# A nanobody against a Flavobacterium UspA domain protein

The target was a UspA domain-containing protein from Flavobacterium, possibly a single domain of the full protein. The modelled site centred on a helix and the strand beside it, with nearby loops at its edges.

Target sequence: MKNVLIPSTLEPDTINAVKIAIQQSKGKKCTLFLVLVEEIPDSYSSTTFLRSMKSEMTASQKKVLEYCRELITISQNCNLKIHYQYGISAPLMRNLIQHLEIELTILSPSYRKDERKIHNQFVQILSNCKCPILHLNSNCEEYNLTTAMYLVKTKPKLQIEDLHELIPDRFDIKIINKTTIINNQNPEDLESLINEAIVKNNINLLIETRKPKKIKLKNENATANENFGLPILSLYEETA

Starting nanobody (VHH): EVQLVESGGGLVQAGGSLRLSCVASGITISDSFMAWYRQPPGNERDWVATITKDGTDYADSVKGRFTVSRDNAKNTLYLQMNSLEPEDTATYYCWDWEDNIWGQGTLVTVSS

In silico complex, binder last:
């Protein structure tokens, strides 16, 4: 996991994303790309410079960024690059991910729940990229990402053995169990079953797979992560 | 210090061809992630083409007609535009990801 993408609005949970990226670097070289997306200004010519100065970070955002830089300094093995991205599109961001050799994207709860259209669009674009996505929950700062349960929808496409080929390097995890999520009429029974498996096996990570979507109509960002209080590693199902 | 300068725009008839250049200074563009954007009159700036160390990619509206390339010896990015249509009328900008720098733009007008 050499290079990590962290979409951010510089909310406080960005700090947790940086902490987890540093932890998963396992003391080896790792570059964190903290990406802030914005709409392209109407007049990006000579007057655009003055507008960008007026949209500088808030005091809260500056404090978040300052703490992230301190964490990076303490780590001694990680680098932080901050990038303002004006305008996004699926081909552009796919090319960026490939060019930077991004091996993991980390999404904070605040980013996934954000109401701005451009941020929702970015999450959709990332969901259609091959890059693994780690979805953090609201209480992720101290997680051990060591023992995982594979959540499978009604028709399993990949087996546990196949997942090991898709899991980013430096994730040293053991996949203990596979639980099928069935779209049935009694979600309380399913939730209870999953919670029992989580406690019995000391599960601290959930794994799911995803497929490309042609048109996004619904936001997926508040589902199993909020229901079970665990981070989710979302793996792109196409192996080629 | 880091600067991108586009040139090669002008007036061309539909069906014609035009080659845009983007000369970079203060950075080395070999293996860089760079792109061409365009802004039609009265509209938002749209992505046109990307070049990286691994290849090129194009917007659907220009695929097959436009080719992005670079000359590392001249530190210059090119956009070869063929089979131009009136809808290609726009100010064209080159962009560099590493420094998040835009050029000043070069106007392309395609007449019918």
């Amino acid at each position: 996991m050499k290079n990590v993408l962290i979409p951010s609005t510089l909310e406080p949970d960005t700090i947790n994303a940086v902490k987890i990226a540093i932890q998963q670097s396992k003391g080896k070289k790792c570059t964190l790309f903290l990406v802030l997306v914005e709409e392209i200004p109407d007049s990006y010519s000579s007057t655009t410079f003055l507008r960008s100065m007026k949209s500088e970070m808030t005091a809260s955002q500056k404090k978040v960024l300052e703490y992230c830089r301190e964490l990076i300094t303490i780590s001694q093995n990680c680098n932080l690059k901050i990038h303002y991205q004006y305008g996004i599109s699926a081909p552009l961001m796919r090319n960026l991910i490939q060019h930077l050799e991004i091996e993991l994207t980390i999404l904070s709860p605040s980013y996934r729940k954000d109401e701005r259209k451009i941020h929702n669009q970015f999450v959709q674009i990332l969901s259609n990229c091959k890059c693994p996505i780690l979805h953090l929950n609201s209480n992720c700062e101290e997680y051990n990402l060591t023992t995982a349960m594979y959540l499978v929808k009604t028709k399993p496409k990949l087996q546990i053995e196949d997942l090991h080929e898709l899991i980013p390097d430096r994730f040293d995890i053991k996949i203990i169990n596979k639980t099928t999520i069935i779209n049935n009429q009694n979600p309380e029974d399913l939730e209870s079953l999953i919670n029992e498996a989580i406690v019995k096996n000391n599960i601290n990570l959930l794994i799911e797979t995803r497929k490309p979507k042609k048109i996004k109509l619904k936001n997926e960002n508040a589902t199993a992560n909020e229901n079970f209080g665990l981070p989710i590693l979302s793996l792109y199902e196409e192996t080629a | 210090e880091v600067q991108l300068v586009e040139s090669g725009g002008g007036l061309v008839q539909a069906g014609g061809s035009l080659r845009l250049s983007c000369v970079a200074s203060g950075i080395t563009i070999s293996d860089s992630f760079m792109a061409w954007y365009r802004q039609p009159p009265g509209n938002e700036r749209d992505w046109v083409a990307t070049i990286t160390k691994d290849g090129t990619d194009y917007a659907d509206s220009v695929k097959g007609r436009f080719t992005v390339s670079r000359d590392n010896a001249k530190n210059t990015l090119y956009l070869q535009m063929n089979s131009l249509e009136p809808e290609d009328t726009a100010t064209y900008y080159c962009w560099d990801w590493e420094d998040n720098i835009w050029g000043q733009g070069t106007l392309v007008t395609v007449s019918s």

Numbering ran sequentially along each chain and followed no antibody scheme. In the starting model, the binder's CDR1 and CDR2 loops faced the target helix from Pro91 to Leu100, while CDR3 reached the strand around target His83. All structures and outcomes were computed, and none was measured in an experiment. Each candidate was a single change to the running best.

## CDR1 and CDR2 along the helix

The first candidate changed binder serine 30 to glutamate, at a CDR1 position with no steady target contact. Compared with the starting design, the predicted binding outcome was a wash. Glu30 found no partner either, which probably explained the indifference, although binder Trp102 gained a contact with target Ile40. Ser30 stayed.

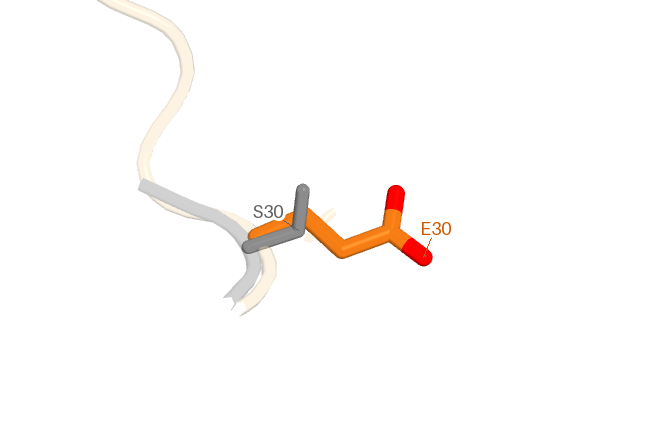
Serine 30 to glutamate, with no target residue near enough to draw; close-ups show the old side chain in gray, the new one in orange and target residues in blue. Throughout, dashed lines are the polar contacts of just the one model drawn; a bond that most other predictions lack is treated as absent in the text.

In CDR2, aspartate 57, which formed a salt bridge with target Arg94, was changed to glutamate. In terms of predicted binding, this was a step backward from the running best, and it was dropped. The candidate could not be placed with confidence. Since the charge was preserved, the extra methylene may have carried the carboxylate out of position.

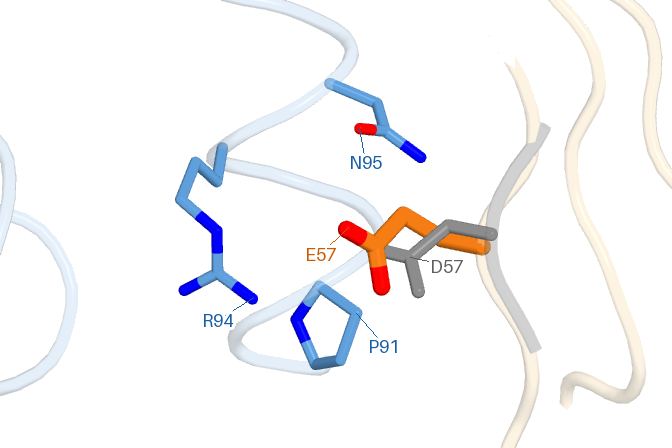
Aspartate 57 to glutamate, with target Pro91, Arg94 and Asn95.

Lysine 53 to asparagine replaced the CDR2 residue that paired with target Glu101. Relative to the running best, this candidate was predicted to bind far worse, so Lys53 remained. No reliable pose emerged. A short, neutral amide cannot form that salt bridge, on which the design may have depended at this stage.

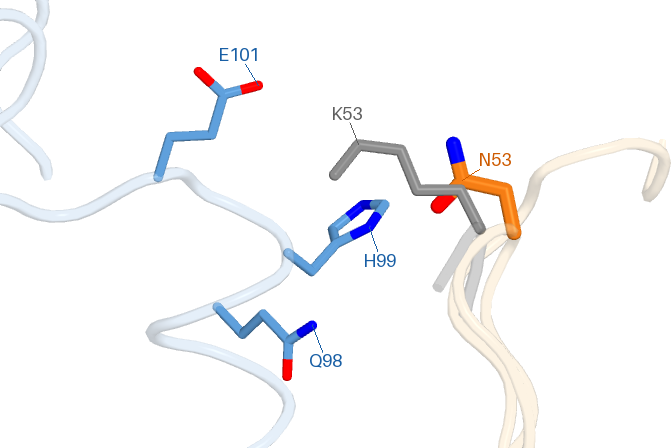
Lysine 53 to asparagine, with target Gln98, His99 and Glu101.

Aspartate 31 to glutamate lengthened a CDR1 side chain that only grazed target His99. The computed outcome against the running best was a draw, and the change was not kept. Glu31 made the same marginal contact, suggesting that it lay too far out on the rim for length to matter.

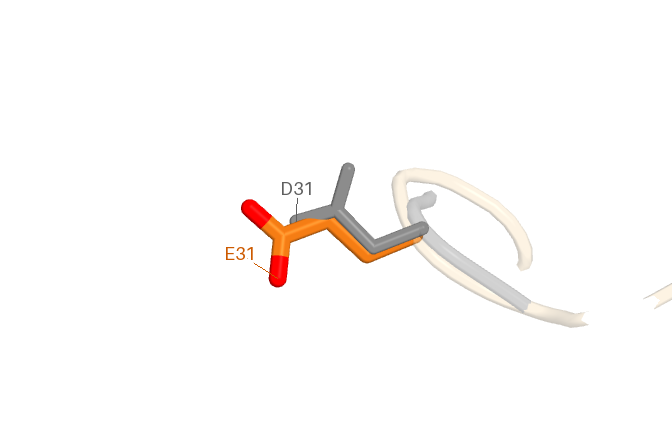
Aspartate 31 to glutamate, with no target residue close enough to be shown.

Binder phenylalanine 33, which lay against target Leu92, Asn95, Leu96 and His99, was changed to isoleucine. For predicted binding this was a large step backward, and Phe33 was retained. The model gave no trustworthy arrangement of the complex. Isoleucine is also hydrophobic, but its smaller, branched side chain probably could not cover the helix face as the flat ring had.

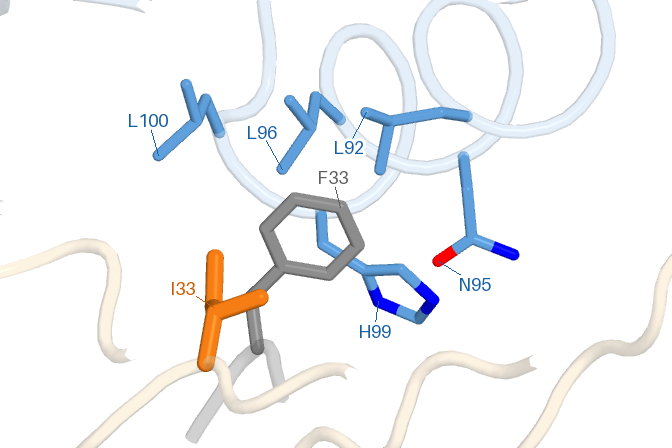
Phenylalanine 33 to isoleucine, with target Leu92, Asn95, Leu96, His99 and Leu100.

Aspartate 57 to proline again altered the binder's partner for target Arg94. The candidate was expected to bind far worse than the running best and was set aside. Its placement was uncertain. Proline removes the charge and constrains the backbone, and either effect could have contributed.

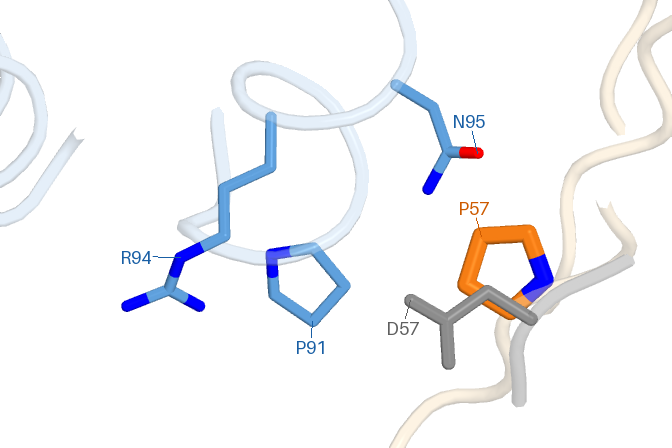
Aspartate 57 to proline, with target Pro91, Arg94 and Asn95.

## CDR2 at the helix's C-terminal end

Binder threonine 52, which rested on target His99, was changed to tyrosine. The predicted binding outcome was a gain, and this candidate became the running best. Tyr52 lay against target Asn95 and His99 and hydrogen-bonded to Asn95 and Gln98. A ring with a polar tip plausibly suited these amide and imidazole side chains, offering both surface and hydrogen bonds. Binder Lys53 also gained contacts with His99, while binder Trp47 lost touch with target Leu92 and binder Glu44 came near the like-charged target Asp42.

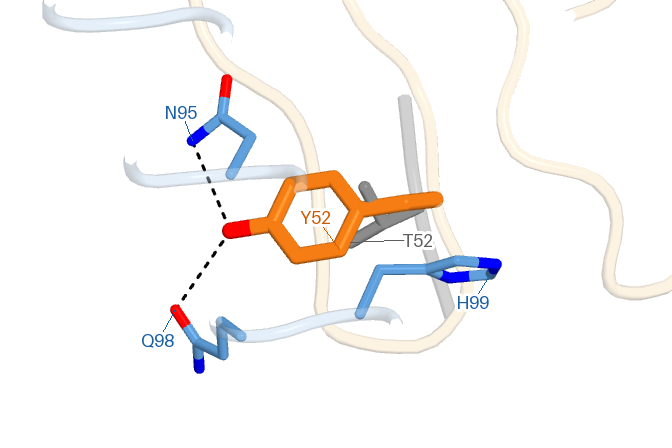
Threonine 52 to tyrosine, with target Asn95, Gln98 and His99.

Aspartate 54 to tyrosine replaced a binder residue that only brushed target Gln98 and His99. In terms of modelled binding, it was a large improvement over the running best and was carried forward. Tyr54 packed against target Gln98, His99 and Glu101 and hydrogen-bonded to Glu101, while neighbouring Lys53 gave up some contact with His99 and Glu101. The ring probably filled space that aspartate left open, and removing a negative charge near Glu101 may also have helped.

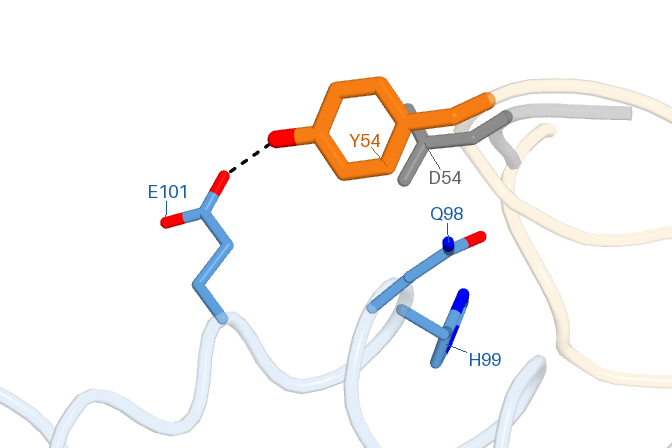
Aspartate 54 to tyrosine, with target Gln98, His99 and Glu101.

## The CDR3 and CDR1 flanks

In CDR3, asparagine 100 was changed to serine. Asn100 had touched target His83 and hydrogen-bonded to the backbone of target Tyr84. Relative to the running best, the candidate was predicted to bind worse, and it was discarded. Ser100 kept the hydrogen bond but lost the His83 packing, the likely cost, even though the backbone of binder Trp97 gained a hydrogen bond to His83.

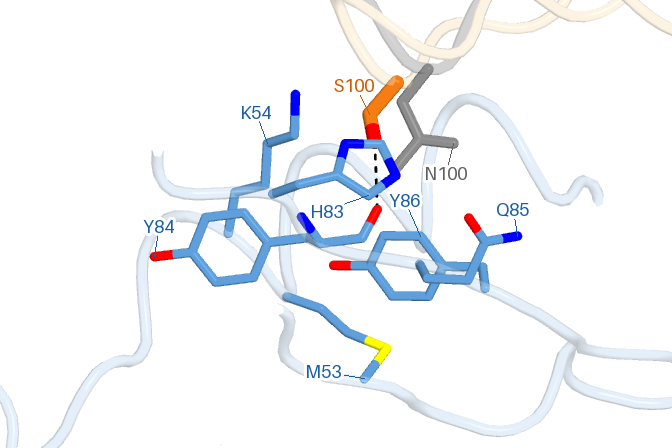
Asparagine 100 to serine, with target residues including His83, Tyr84, Gln85 and Tyr86.

Serine 32 to histidine enlarged a CDR1 residue that scarcely reached target His99. The computed outcome against the running best was a loss, so Ser32 stayed. His32 engaged the target no more closely. Binder Glu98 and the backbone of binder Phe33 gained hydrogen bonds to His99, but binder Thr50 and Trp95 lost their packing against target Asn95 and Gln85, respectively. The added bulk may have disturbed the surrounding fit.

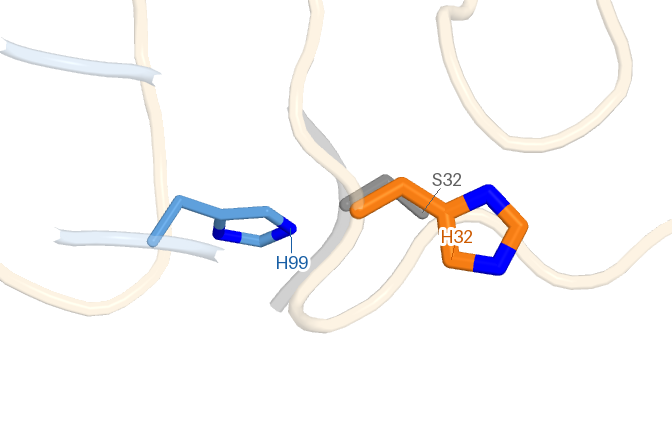
Serine 32 to histidine, with target His99.

## CDR2 across the helix face

Binder tyrosine 52, then lying against target Asn95 and His99 and hydrogen-bonded to Gln98, was changed to leucine. In predicted binding this was a long step back from the running best, and Tyr52 was kept. No dependable pose was found. Leucine has neither a flat ring nor a polar group, so hydrophobic bulk alone appeared insufficient here.

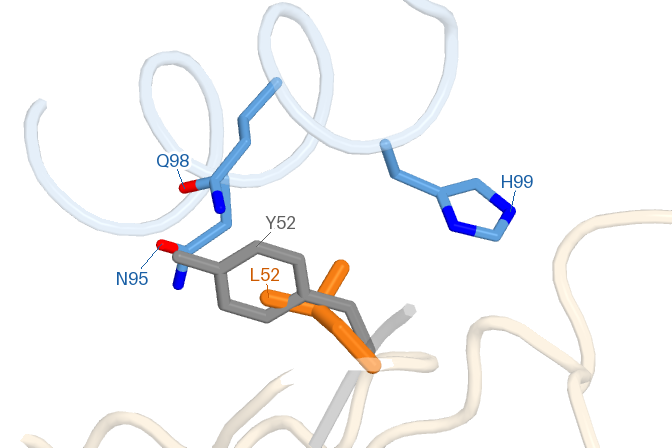
Tyrosine 52 to leucine, with target Asn95, Gln98 and His99.

Threonine 50 to tyrosine changed a binder residue whose contact was target Asn95. This candidate was predicted to bind better than the running best and replaced it. Tyr50 reached target Pro91 and Leu92 as well as Asn95, and the pose shifted. Binder Tyr52 gained packing against target Gln98, and binder Trp95 moved from target Gln85 to Leu92. Binder Lys53 lost its salt bridge to Glu101 and its backbone hydrogen bond to His99. Better coverage of the helix's hydrophobic start probably outweighed those losses.

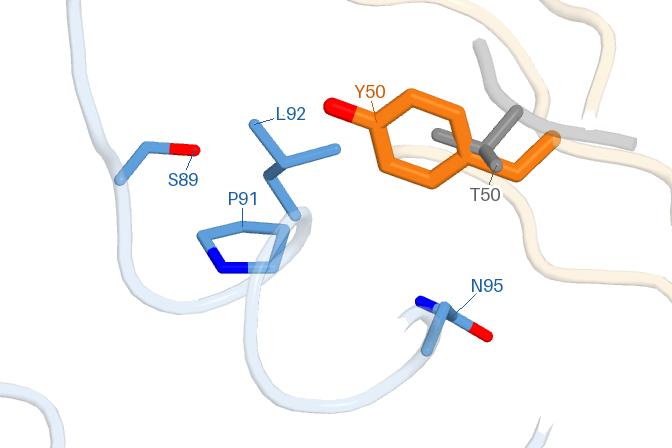
Threonine 50 to tyrosine, with target Ser89, Pro91, Leu92 and Asn95.

Tyrosine 52 to histidine exchanged the binder ring that now touched target Asn95, Gln98 and His99 and hydrogen-bonded to Asn95 and Gln98. The predicted outcome was a wash, leaving Tyr52 in the running best. His52 preserved the packing and the bond to Asn95 but lost the bond to Gln98. The pose shifted, and binder Lys53 recovered its salt bridge and backbone hydrogen bond. A smaller polar ring seemed adequate, perhaps helped by those restored contacts.

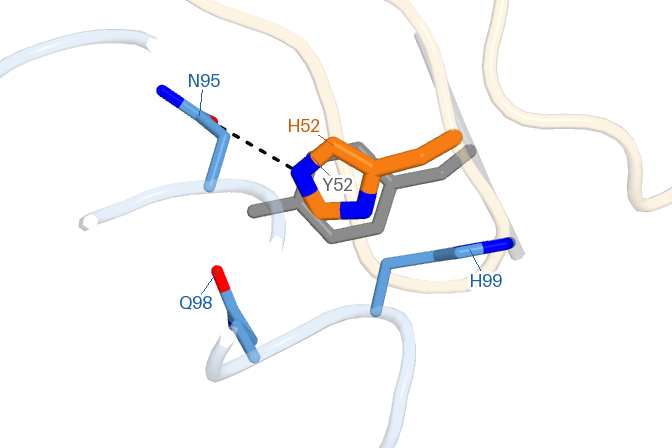
Tyrosine 52 to histidine, with target Asn95, Gln98 and His99.

Binder aspartate 57 was changed to phenylalanine. Besides pairing with target Arg94, Asp57 by then touched and hydrogen-bonded to target Asn95. Modelled binding fell far behind the running best, and the change was rejected. The candidate's contacts could not be assigned reliably, but a bulky nonpolar ring presumably replaced neither polar interaction.

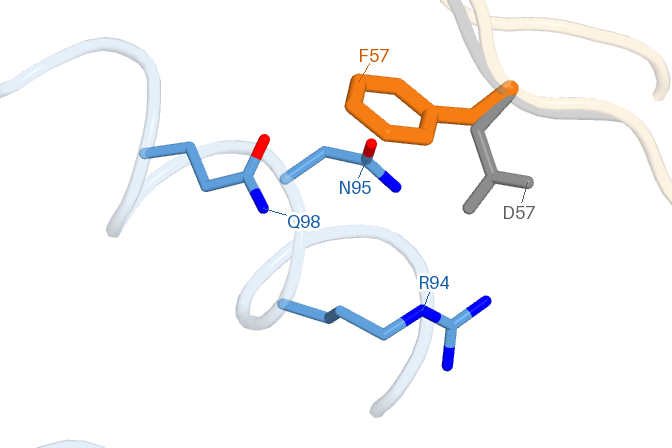
Aspartate 57 to phenylalanine, laid onto the earlier design's pose, with target Arg94, Asn95 and Gln98.

Tyrosine 54 to valine replaced the binder ring that covered target Gln98, His99 and Glu101 and hydrogen-bonded to Glu101. Relative to the running best, it was expected to bind far worse, so Tyr54 remained. The complex had no well-defined pose. Valine was probably too short to span these residues, and it had no hydroxyl to offer Glu101.

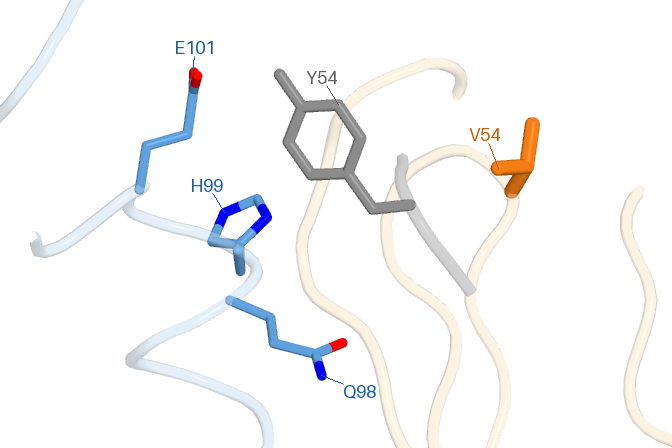
Tyrosine 54 to valine, laid onto the earlier design's pose, with target Gln98, His99 and Glu101.

## The whole interface

The best design combined threonine 50 to tyrosine, threonine 52 to tyrosine and aspartate 54 to tyrosine. It was predicted to bind far better than the starting nanobody, with a confidently modelled interface.

Final sequence: EVQLVESGGGLVQAGGSLRLSCVASGITISDSFMAWYRQPPGNERDWVAYIYKYGTDYADSVKGRFTVSRDNAKNTLYLQMNSLEPEDTATYYCWDWEDNIWGQGTLVTVSS

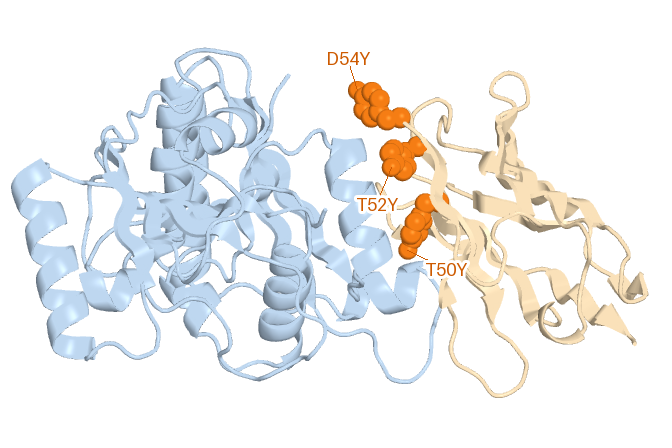
The final complex, with the target in pale blue, the binder in pale orange and the side chains that differ from the start as orange spheres.

The predictions favored aromatic coverage of the target helix. Binder Phe33 and Tyr50 covered its more hydrophobic part, around Pro91, Leu92 and Leu96. Its polar stretch, from Asn95 to the adjoining Glu101, suited rings able to hydrogen-bond: tyrosine or histidine at binder position 52 and tyrosine at 54. Opposite target Arg94, the short, acidic Asp57 outperformed every replacement tried. Binder Arg45, Trp47, Trp95, Trp97 and Glu98 also made contacts in the final model but were never varied.

The predictions disfavored aliphatic replacements for the rings at binder positions 33, 52 and 54, as well as histidine at 32 and serine at 100. They also preferred lysine to asparagine at 53 in the starting design, although its salt bridge was absent from the final model. Glutamate at the peripheral positions 30 and 31 made no appreciable difference to predicted binding.